The target is an HNH endonuclease, whose residues appear without a prefix: MSANAPQGGHVARSAAMLCQDPAFRLYLDRRRRHKLQLDESQLPDGTHSEQDARDWLCAACNIRSRAELDHDYEAERTFRQVRNRFNRWRAKQRGQA

The starting antibody Fv, numbered sequentially along its heavy (H:) and light (L:) chains, is: VH: QVQLQQWGAGLLKPSETLSLTCAVYGGSVHGSVWSWIRQPPGKGLEWIGEIEMGTRTKYNPSLKSRVTMSVDTSKNQFSLKVSSVTAADTAVYFCARRSLYTNEIGVWGKGTTVTVSS VL: QSVLTQPPSASGTPGQRVSISCSGSSSNIGAGNVWWYQQLPGTAPKLLIFNNDRRPSGVPDRFSGSKSGTSASLAISGLRSEDEADYYCAAWDSSSGRNVFGTGTKVTVL

Computed backbone of the complex, before any changes:
Amino acid sequence: MSANAPQGGHVARSAAMLCQDPAFRLYLDRRRRHKLQLDESQLPDGTHSEQDARDWLCAACNIRSRAELDHDYEAERTFRQVRNRFNRWRAKQRGQA
Amino acid sequence: QVQLQQWGAGLLKPSETLSLTCAVYGGSVHGSVWSWIRQPPGKGLEWIGEIEMGTRTKYNPSLKSRVTMSVDTSKNQFSLKVSSVTAADTAVYFCARRSLYTNEIGVWGKGTTVTVSS
Amino acid sequence: QSVLTQPPSASGTPGQRVSISCSGSSSNIGAGNVWWYQQLPGTAPKLLIFNNDRRPSGVPDRFSGSKSGTSASLAISGLRSEDEADYYCAAWDSSSGRNVFGTGTKVTVL
Repeated sequence: MSANAPQGGHVARSAAMLCQDPAFRLYLDRRRRHKLQLDESQLPDGTHSEQDARDWLCAACNIRSRAELDHDYEAERTFRQVRNRFNRWRAKQRGQA
Repeated sequence: QVQLQQWGAGLLKPSETLSLTCAVYGGSVHGSVWSWIRQPPGKGLEWIGEIEMGTRTKYNPSLKSRVTMSVDTSKNQFSLKVSSVTAADTAVYFCARRSLYTNEIGVWGKGTTVTVSS
Repeated sequence: QSVLTQPPSASGTPGQRVSISCSGSSSNIGAGNVWWYQQLPGTAPKLLIFNNDRRPSGVPDRFSGSKSGTSASLAISGLRSEDEADYYCAAWDSSSGRNVFGTGTKVTVL
């Protein structure tokens, strides 16, 4: 039935919106600065493009296309974990108690 | 969707400086990793160097003393200079995008032929 | 200087299978992914295989890749005249912190 390349659906659209989100791209900037022990002059805010975010997400989920998220259980599970971590990070940026 | 357009002087004399420019469309030159790769006539691909995230450079050790790469954020372009050229620098020069996270070189410019006269 | 070794040439008649080897080390092919590029005469390299054995959209399934240990292989089944090109493997080399390319293989269709 679905021997062809998978079509994107609800999860793929959510992932695309995440990659376009400036807050998610900022999260990736700060995450990379922390991991590599860089300062803001070495990796300023606003460095990750939408394409960089897509590349990061696809690598994290072990996929090449976000459309695979609607058809690969392990990839979708990983995506939900990433989104949860980002949402917790975003809540802390807004000063949540 | 990233697309690359490249240009520069194609005919040089020995000792001159090669200067090439690559314009980035569909992405930011400040992000990603931007590379230059060359191919002498009838030979293989040789990595020249790259700029990571607009600031960090790395050069092929065999060329390091002669190579400079830079970014022009206002024009969304990156550039290559190779000083003191010789006939050994005759090649087709490609700009390319490397994924920061997968290391895949997935987007290539069309190439610029550079000939250094003898 | 290249750190990935390929045969300089390979040939076959239409319909035959041609294989191209790519030999590296524990710091590159042995540690990570292999890419293959097809370079038609007068053009830029085009991604043919990624992540060892995956094909981008639009690449025919007669192209296949594999990896074992510190070596990789590209196979072209059902060889066609349009497959006459130069083929390059590539890998990330952790010891030098950069991509390294194979020496290249010219495929001739007889």

All structures and effects on binding here are computed, not measured, and reflect how a prediction model judges the interface.

## Variant 1: H:Gly31

What happens when CDR-H1 gains a side chain through H:Gly31 to Gln?

Result: Predicted affinity increases, making this the best design so far. Glycine only grazes the target's Thr47 and Asp52, whereas glutamine hydrogen-bonds to the Gly46 backbone and lies against Thr47, His48 and Ser49. Its long, neutral amide seems to suit this target loop. The pose also shifts, adding CDR-H2 contacts with Leu38, Leu43 and Pro44 and breaking the salt bridge from H:Arg97 to Asp55.

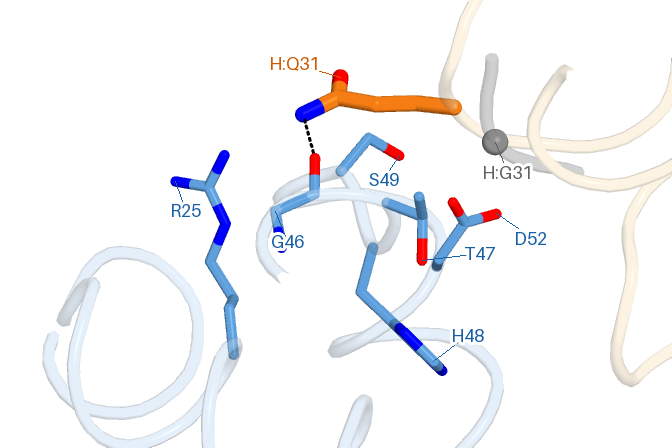
H:Gly31 to Gln, with the old residue gray, the new one orange, and target residues including Gly46, Thr47, His48 and Ser49 blue. Only one of the repeated predictions is pictured each time, with dashes for its possible hydrogen bonds; the text counts only contacts that most of the models share.

## Variant 2: H:Arg56 and L:Asn51

With H:Gln31 kept, how does H:Arg56 to Gly in CDR-H2 fare alongside L:Asn51 to Arg in CDR-L2?

Result: The pair is expected to hurt and is dropped. Glycine removes a positive charge near the target's Arg32 but gives up packing with Leu38. L:Asn51 bonds to Arg64 through its own backbone; the new arginine rests against Arg64 and bonds to that residue's backbone instead. Elsewhere, H:Ser32 loses a hydrogen bond to Asp52, and H:Met53 leaves Leu43 and Thr47. These losses may explain the decline, though neither substitution is isolated.

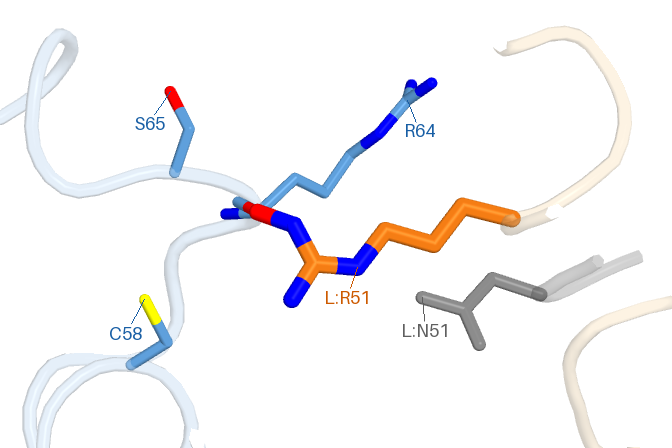
L:Asn51 to Arg, with target Cys58, Arg64 and Ser65.

## Variant 3: L:Arg55

Does removing a CDR-L2 side chain, L:Arg55 to Gly, make a difference?

Result: Predicted affinity is about the same, so arginine stays. It has no stable contact with the target, and glycine merely brushes Met1. H:Met53 loses its packing with Leu43 at no apparent cost.

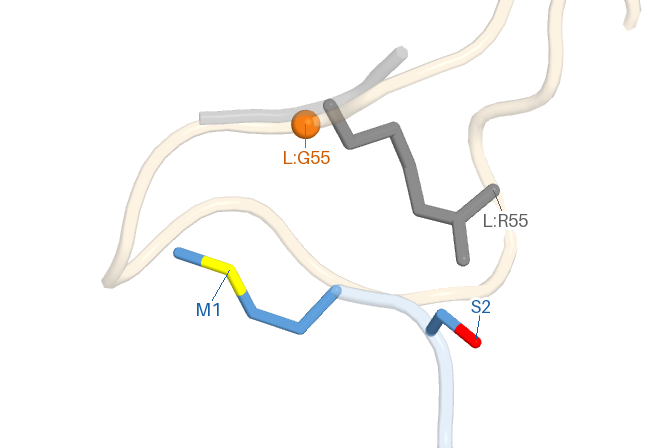
L:Arg55 to Gly, with target Met1 and Ser2.

## Variant 4: H:His30 and H:Ser99

What if two polar residues become nonpolar, H:His30 to Ile in CDR-H1 and H:Ser99 to Ala in CDR-H3?

Result: Together they are expected to help, and both are carried forward. Histidine's hydrogen bond to the Gly46 backbone and serine's to Asp55 give way to glancing contacts. H:Tyr101 gains packing against Asp52, while H:Ser32 loses a hydrogen bond to it and CDR-H2 loses contacts with Pro44 and His48. The contacts do not readily explain the gain, and neither substitution can claim it alone.

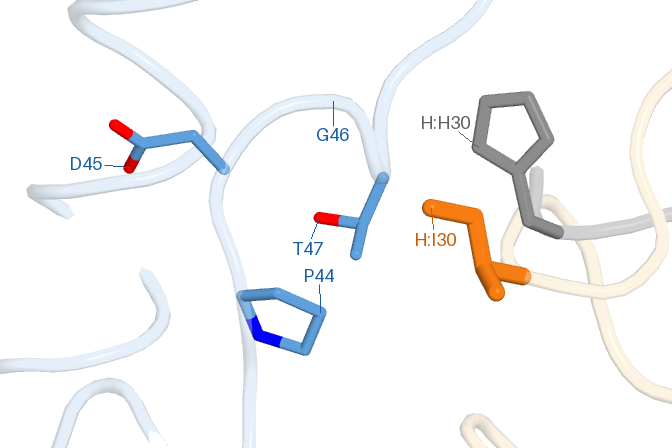
H:His30 to Ile, with target Pro44, Asp45, Gly46 and Thr47.

## Variant 5: H:Gln31 and H:Thr55

How does a shorter amide, H:Gln31 to Asn, combine with a bulkier CDR-H2 residue, H:Thr55 to Tyr?

Result: Predicted affinity decreases sharply, and neither is kept. Asparagine bonds to the Gly46 and Thr47 backbone but no longer reaches Ser49. Tyrosine meets Leu36 and Leu38, where threonine only skims Gln42. Lost reach or added bulk could be responsible; either way, new contacts do not guarantee a better prediction.

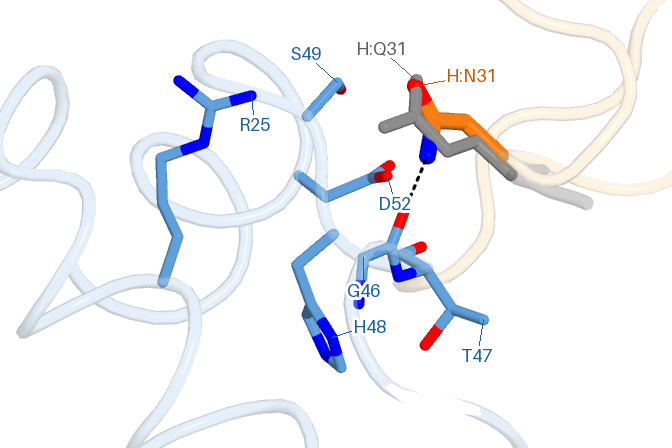
H:Gln31 to Asn, with target Gly46, Thr47, His48 and Ser49.

## Variant 6: H:Leu100 and H:Tyr101

In CDR-H3, what follows from H:Leu100 to Asp together with H:Tyr101 to Phe?

Result: This is expected to hurt greatly and is set aside. In the best design so far, leucine lies against Arg32 and His48, while tyrosine hydrogen-bonds to His48 and packs with His48, Asp52, Asp55 and Trp56. The variant cannot be placed reliably on the target. Putting a charge in a packed site and removing the bonding hydroxyl are both plausible causes.

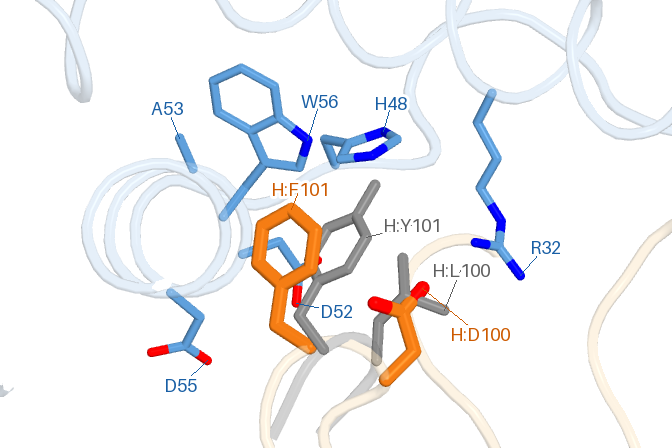
H:Leu100 to Asp and H:Tyr101 to Phe, laid onto the earlier pose, with target Arg32, His48, Asp52, Asp55 and Trp56.

## Variant 7: H:Glu52

What comes of trading a CDR-H2 acid for a hydrophobic residue, H:Glu52 to Ile?

Result: A large decrease in predicted affinity leaves glutamate in place. Its salt bridge with Arg32 dwindles to a faint touch from isoleucine. The pose shifts, taking H:Leu100 off His48 and H:Tyr101 off Asp52. New contacts, including a salt bridge from L:Arg54 to Glu68, do not compensate, which suggests that pairing with Arg32 helps anchor the binder.

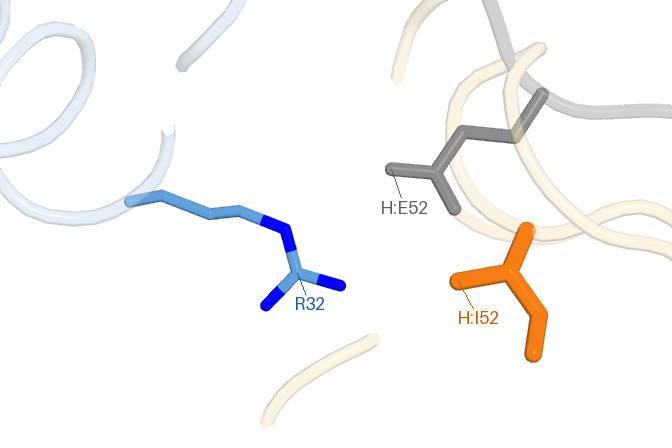
H:Glu52 to Ile, with target Arg32.

## Variant 8: H:Arg97 and H:Tyr101

How does CDR-H3 respond to H:Arg97 to His plus H:Tyr101 to Met?

Result: Predicted affinity decreases steeply, and the pair is discarded. Arginine only brushes Ser49 and Gln51, while tyrosine is closely engaged with His48 and the helix bearing Trp56. Methionine lacks both ring and hydroxyl, making it the likelier cause, but the variant has no dependable pose and the two effects cannot be separated.

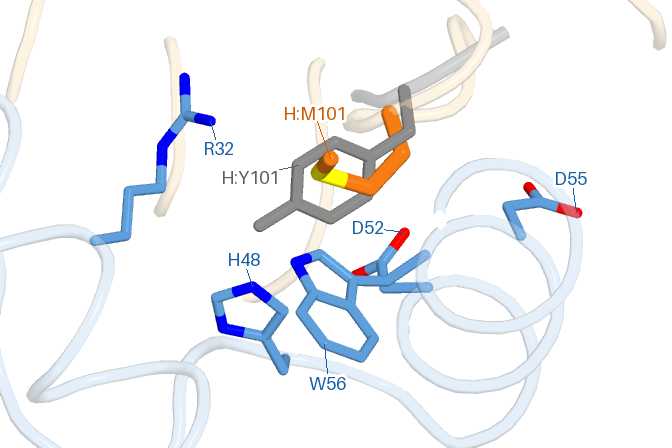
H:Tyr101 to Met, with target His48, Asp52, Asp55 and Trp56.

## Variant 9: L:Asn51

What does a negative charge in CDR-L2, L:Asn51 to Asp, do?

Result: Little change in binding is expected, and asparagine remains. Both residues make a backbone hydrogen bond to Arg64, which needs no particular side chain, and the acid adds no salt bridge.

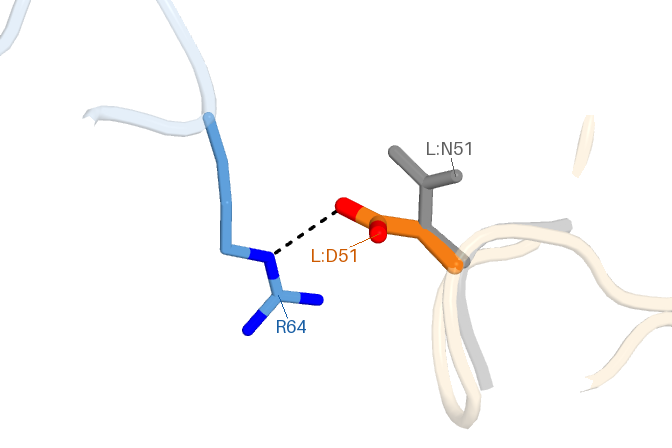
L:Asn51 to Asp, with target Arg64.

## Variant 10: L:Arg55

And an aromatic ring in the same loop, L:Arg55 to Tyr?

Result: Predicted affinity holds roughly steady, and the substitution is not adopted. Arginine now grazes Met1 and Ser2, and tyrosine finds no lasting contact, so this position appears peripheral.

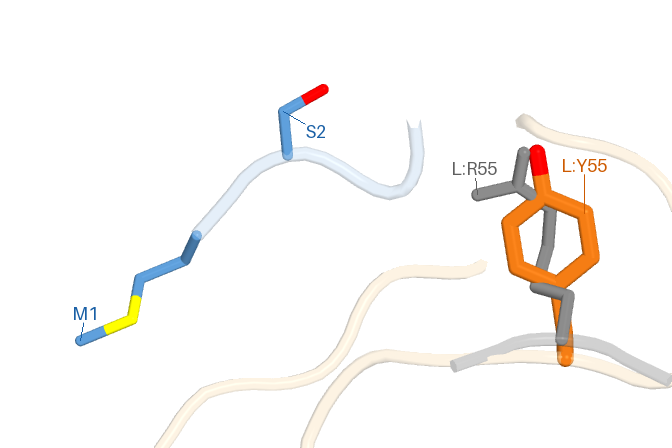
L:Arg55 to Tyr, with target Met1 and Ser2.

## Variant 11: H:Arg56

How does a small polar residue fare in CDR-H2, with H:Arg56 to Ser?

Result: It is expected neither to help nor to hurt, so arginine stays. Arginine lies against Leu36 but sits near the similarly charged Arg32, and serine engages neither. Relieved repulsion and lost packing may roughly cancel.

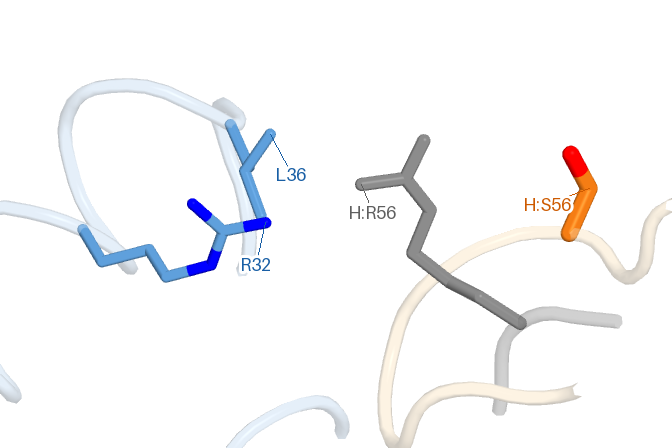
H:Arg56 to Ser, with target Arg32 and Leu36.

## Variant 12: H:Thr55 and L:Arg54

What about H:Thr55 to Val in CDR-H2, combined with L:Arg54 to Gln in CDR-L2?

Result: Predicted affinity increases, and both join the best design so far. Valine replaces threonine's hydroxyl with a methyl, exchanging a light touch on Gln42 for packing with Leu36 and Leu43. Glutamine keeps arginine's contact with Arg64 without setting two positive charges together. A compact hydrophobic fit, reduced repulsion or both may account for the gain.

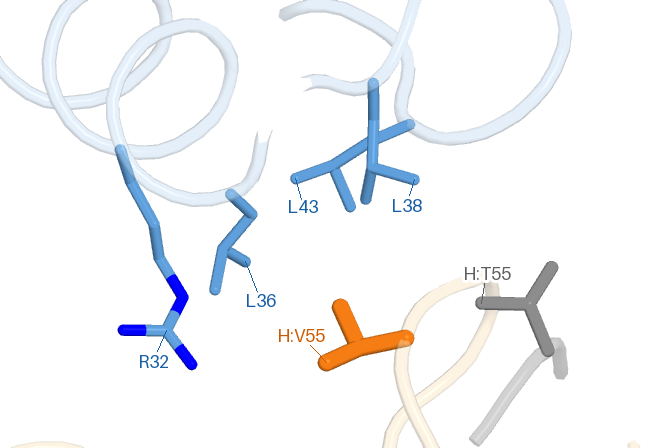
H:Thr55 to Val, with the old binder laid onto the new pose beside target Arg32, Leu36, Leu38 and Leu43.

## Variant 13: H:Gln31

What happens with a long, positive side chain in CDR-H1, H:Gln31 to Lys?

Result: Lysine is expected to hurt and is not kept. It preserves the bond to the Gly46 backbone and the packing from Thr47 to Ser49, but H:Val55 loses Leu36 and Leu43. The cost may therefore arise away from the substitution itself.

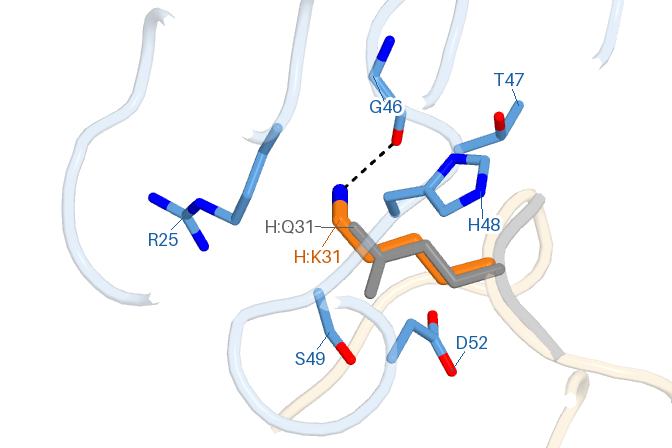
H:Gln31 to Lys, with target Arg25, Gly46, Thr47, His48 and Ser49.

## Variant 14: H:Gln31 and L:Gln54

Where does H:Gln31 to Ser, paired with the reversal L:Gln54 to Arg, leave the design?

Result: Predicted affinity decreases, so both glutamines stay. Serine retains Thr47 but loses His48, Ser49 and the Gly46 hydrogen bond, while arginine restores a positive charge beside Arg64. Either change could contribute.

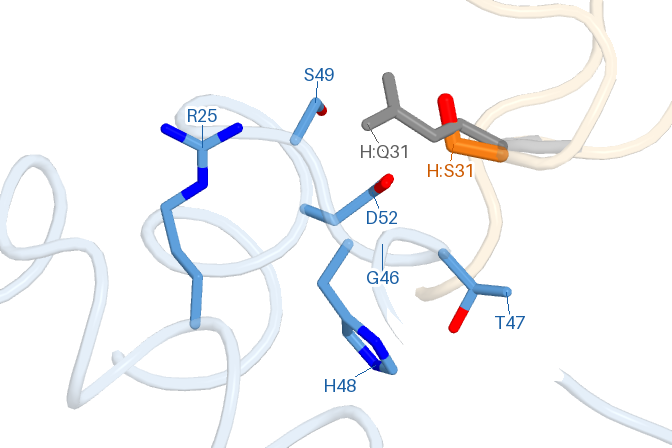
H:Gln31 to Ser, with target Gly46, Thr47, His48 and Ser49.

## Variant 15: H:Gln31 and H:Tyr101

What if CDR-H1 gains a ring and CDR-H3 loses one, through H:Gln31 to His and H:Tyr101 to Ala?

Result: The combination is expected to hurt severely and goes no further. No reliable pose emerges. Both original residues contact His48, and alanine is far too small to span tyrosine's site from there to Trp56. That loss probably matters, though histidine's share is unknown.

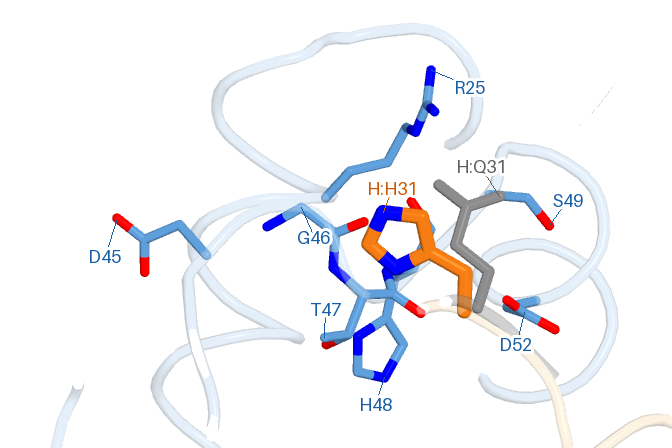
H:Gln31 to His, laid onto the earlier pose, with target Gly46, Thr47, His48 and Ser49.

## Variant 16: H:Gln31

How does a nonpolar side chain of similar size compare, with H:Gln31 to Leu?

Result: Predicted affinity decreases, and glutamine is retained. Leucine still covers Thr47, His48 and Ser49, but its side chain cannot hydrogen-bond to Gly46. This suggests that glutamine's amide contributes beyond filling space.

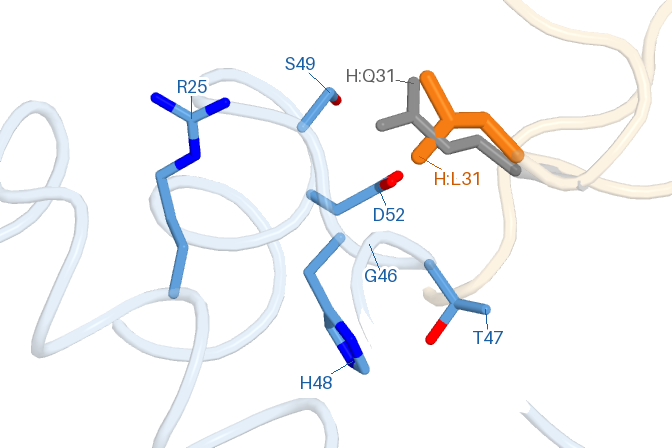
H:Gln31 to Leu, with target Gly46, Thr47, His48 and Ser49.

## What the target wants

The best design overall is variant 12: VH: QVQLQQWGAGLLKPSETLSLTCAVYGGSVIQSVWSWIRQPPGKGLEWIGEIEMGVRTKYNPSLKSRVTMSVDTSKNQFSLKVSSVTAADTAVYFCARRALYTNEIGVWGKGTTVTVSS VL: QSVLTQPPSASGTPGQRVSISCSGSSSNIGAGNVWWYQQLPGTAPKLLIFNNDQRPSGVPDRFSGSKSGTSASLAISGLRSEDEADYYCAAWDSSSGRNVFGTGTKVTVL

It carries H:His30 to Ile, H:Gly31 to Gln, H:Thr55 to Val, H:Ser99 to Ala and L:Arg54 to Gln. Its interface is modelled with confidence, and its predicted binding is far better than that of the start.

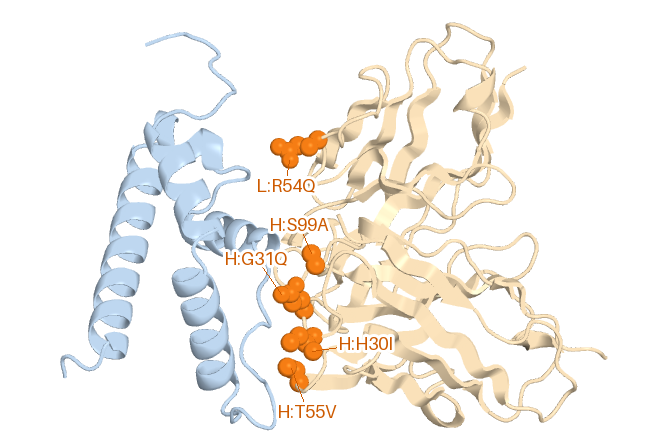
The final complex, with the target pale blue, the binder pale orange and side chains that differ from the start as orange spheres.

The predictions favor glutamine at H:31, long enough to cover Thr47 to Ser49 and able to bond to the Gly46 backbone without adding charge. They favor glutamate at H:52, opposite Arg32. They also favor keeping H:Leu100 against Arg32 and His48, and H:Tyr101 against His48 and the neighbouring helix, although these two are only ever replaced in double variants.

Around that core, paired substitutions support a compact hydrophobic residue at H:55 for Leu36 and Leu43, a neutral one at L:54 beside Arg64, and nonpolar ones at H:30 and H:99. In the final model, Arg64 also takes a salt bridge from L:Asp53 and a backbone hydrogen bond from L:Asn51. Positions L:55 and H:56 allow some latitude. The predictions argue against losing the acid facing Arg32, replacing H:Tyr101, or making H:31 shorter, positive or purely hydrophobic.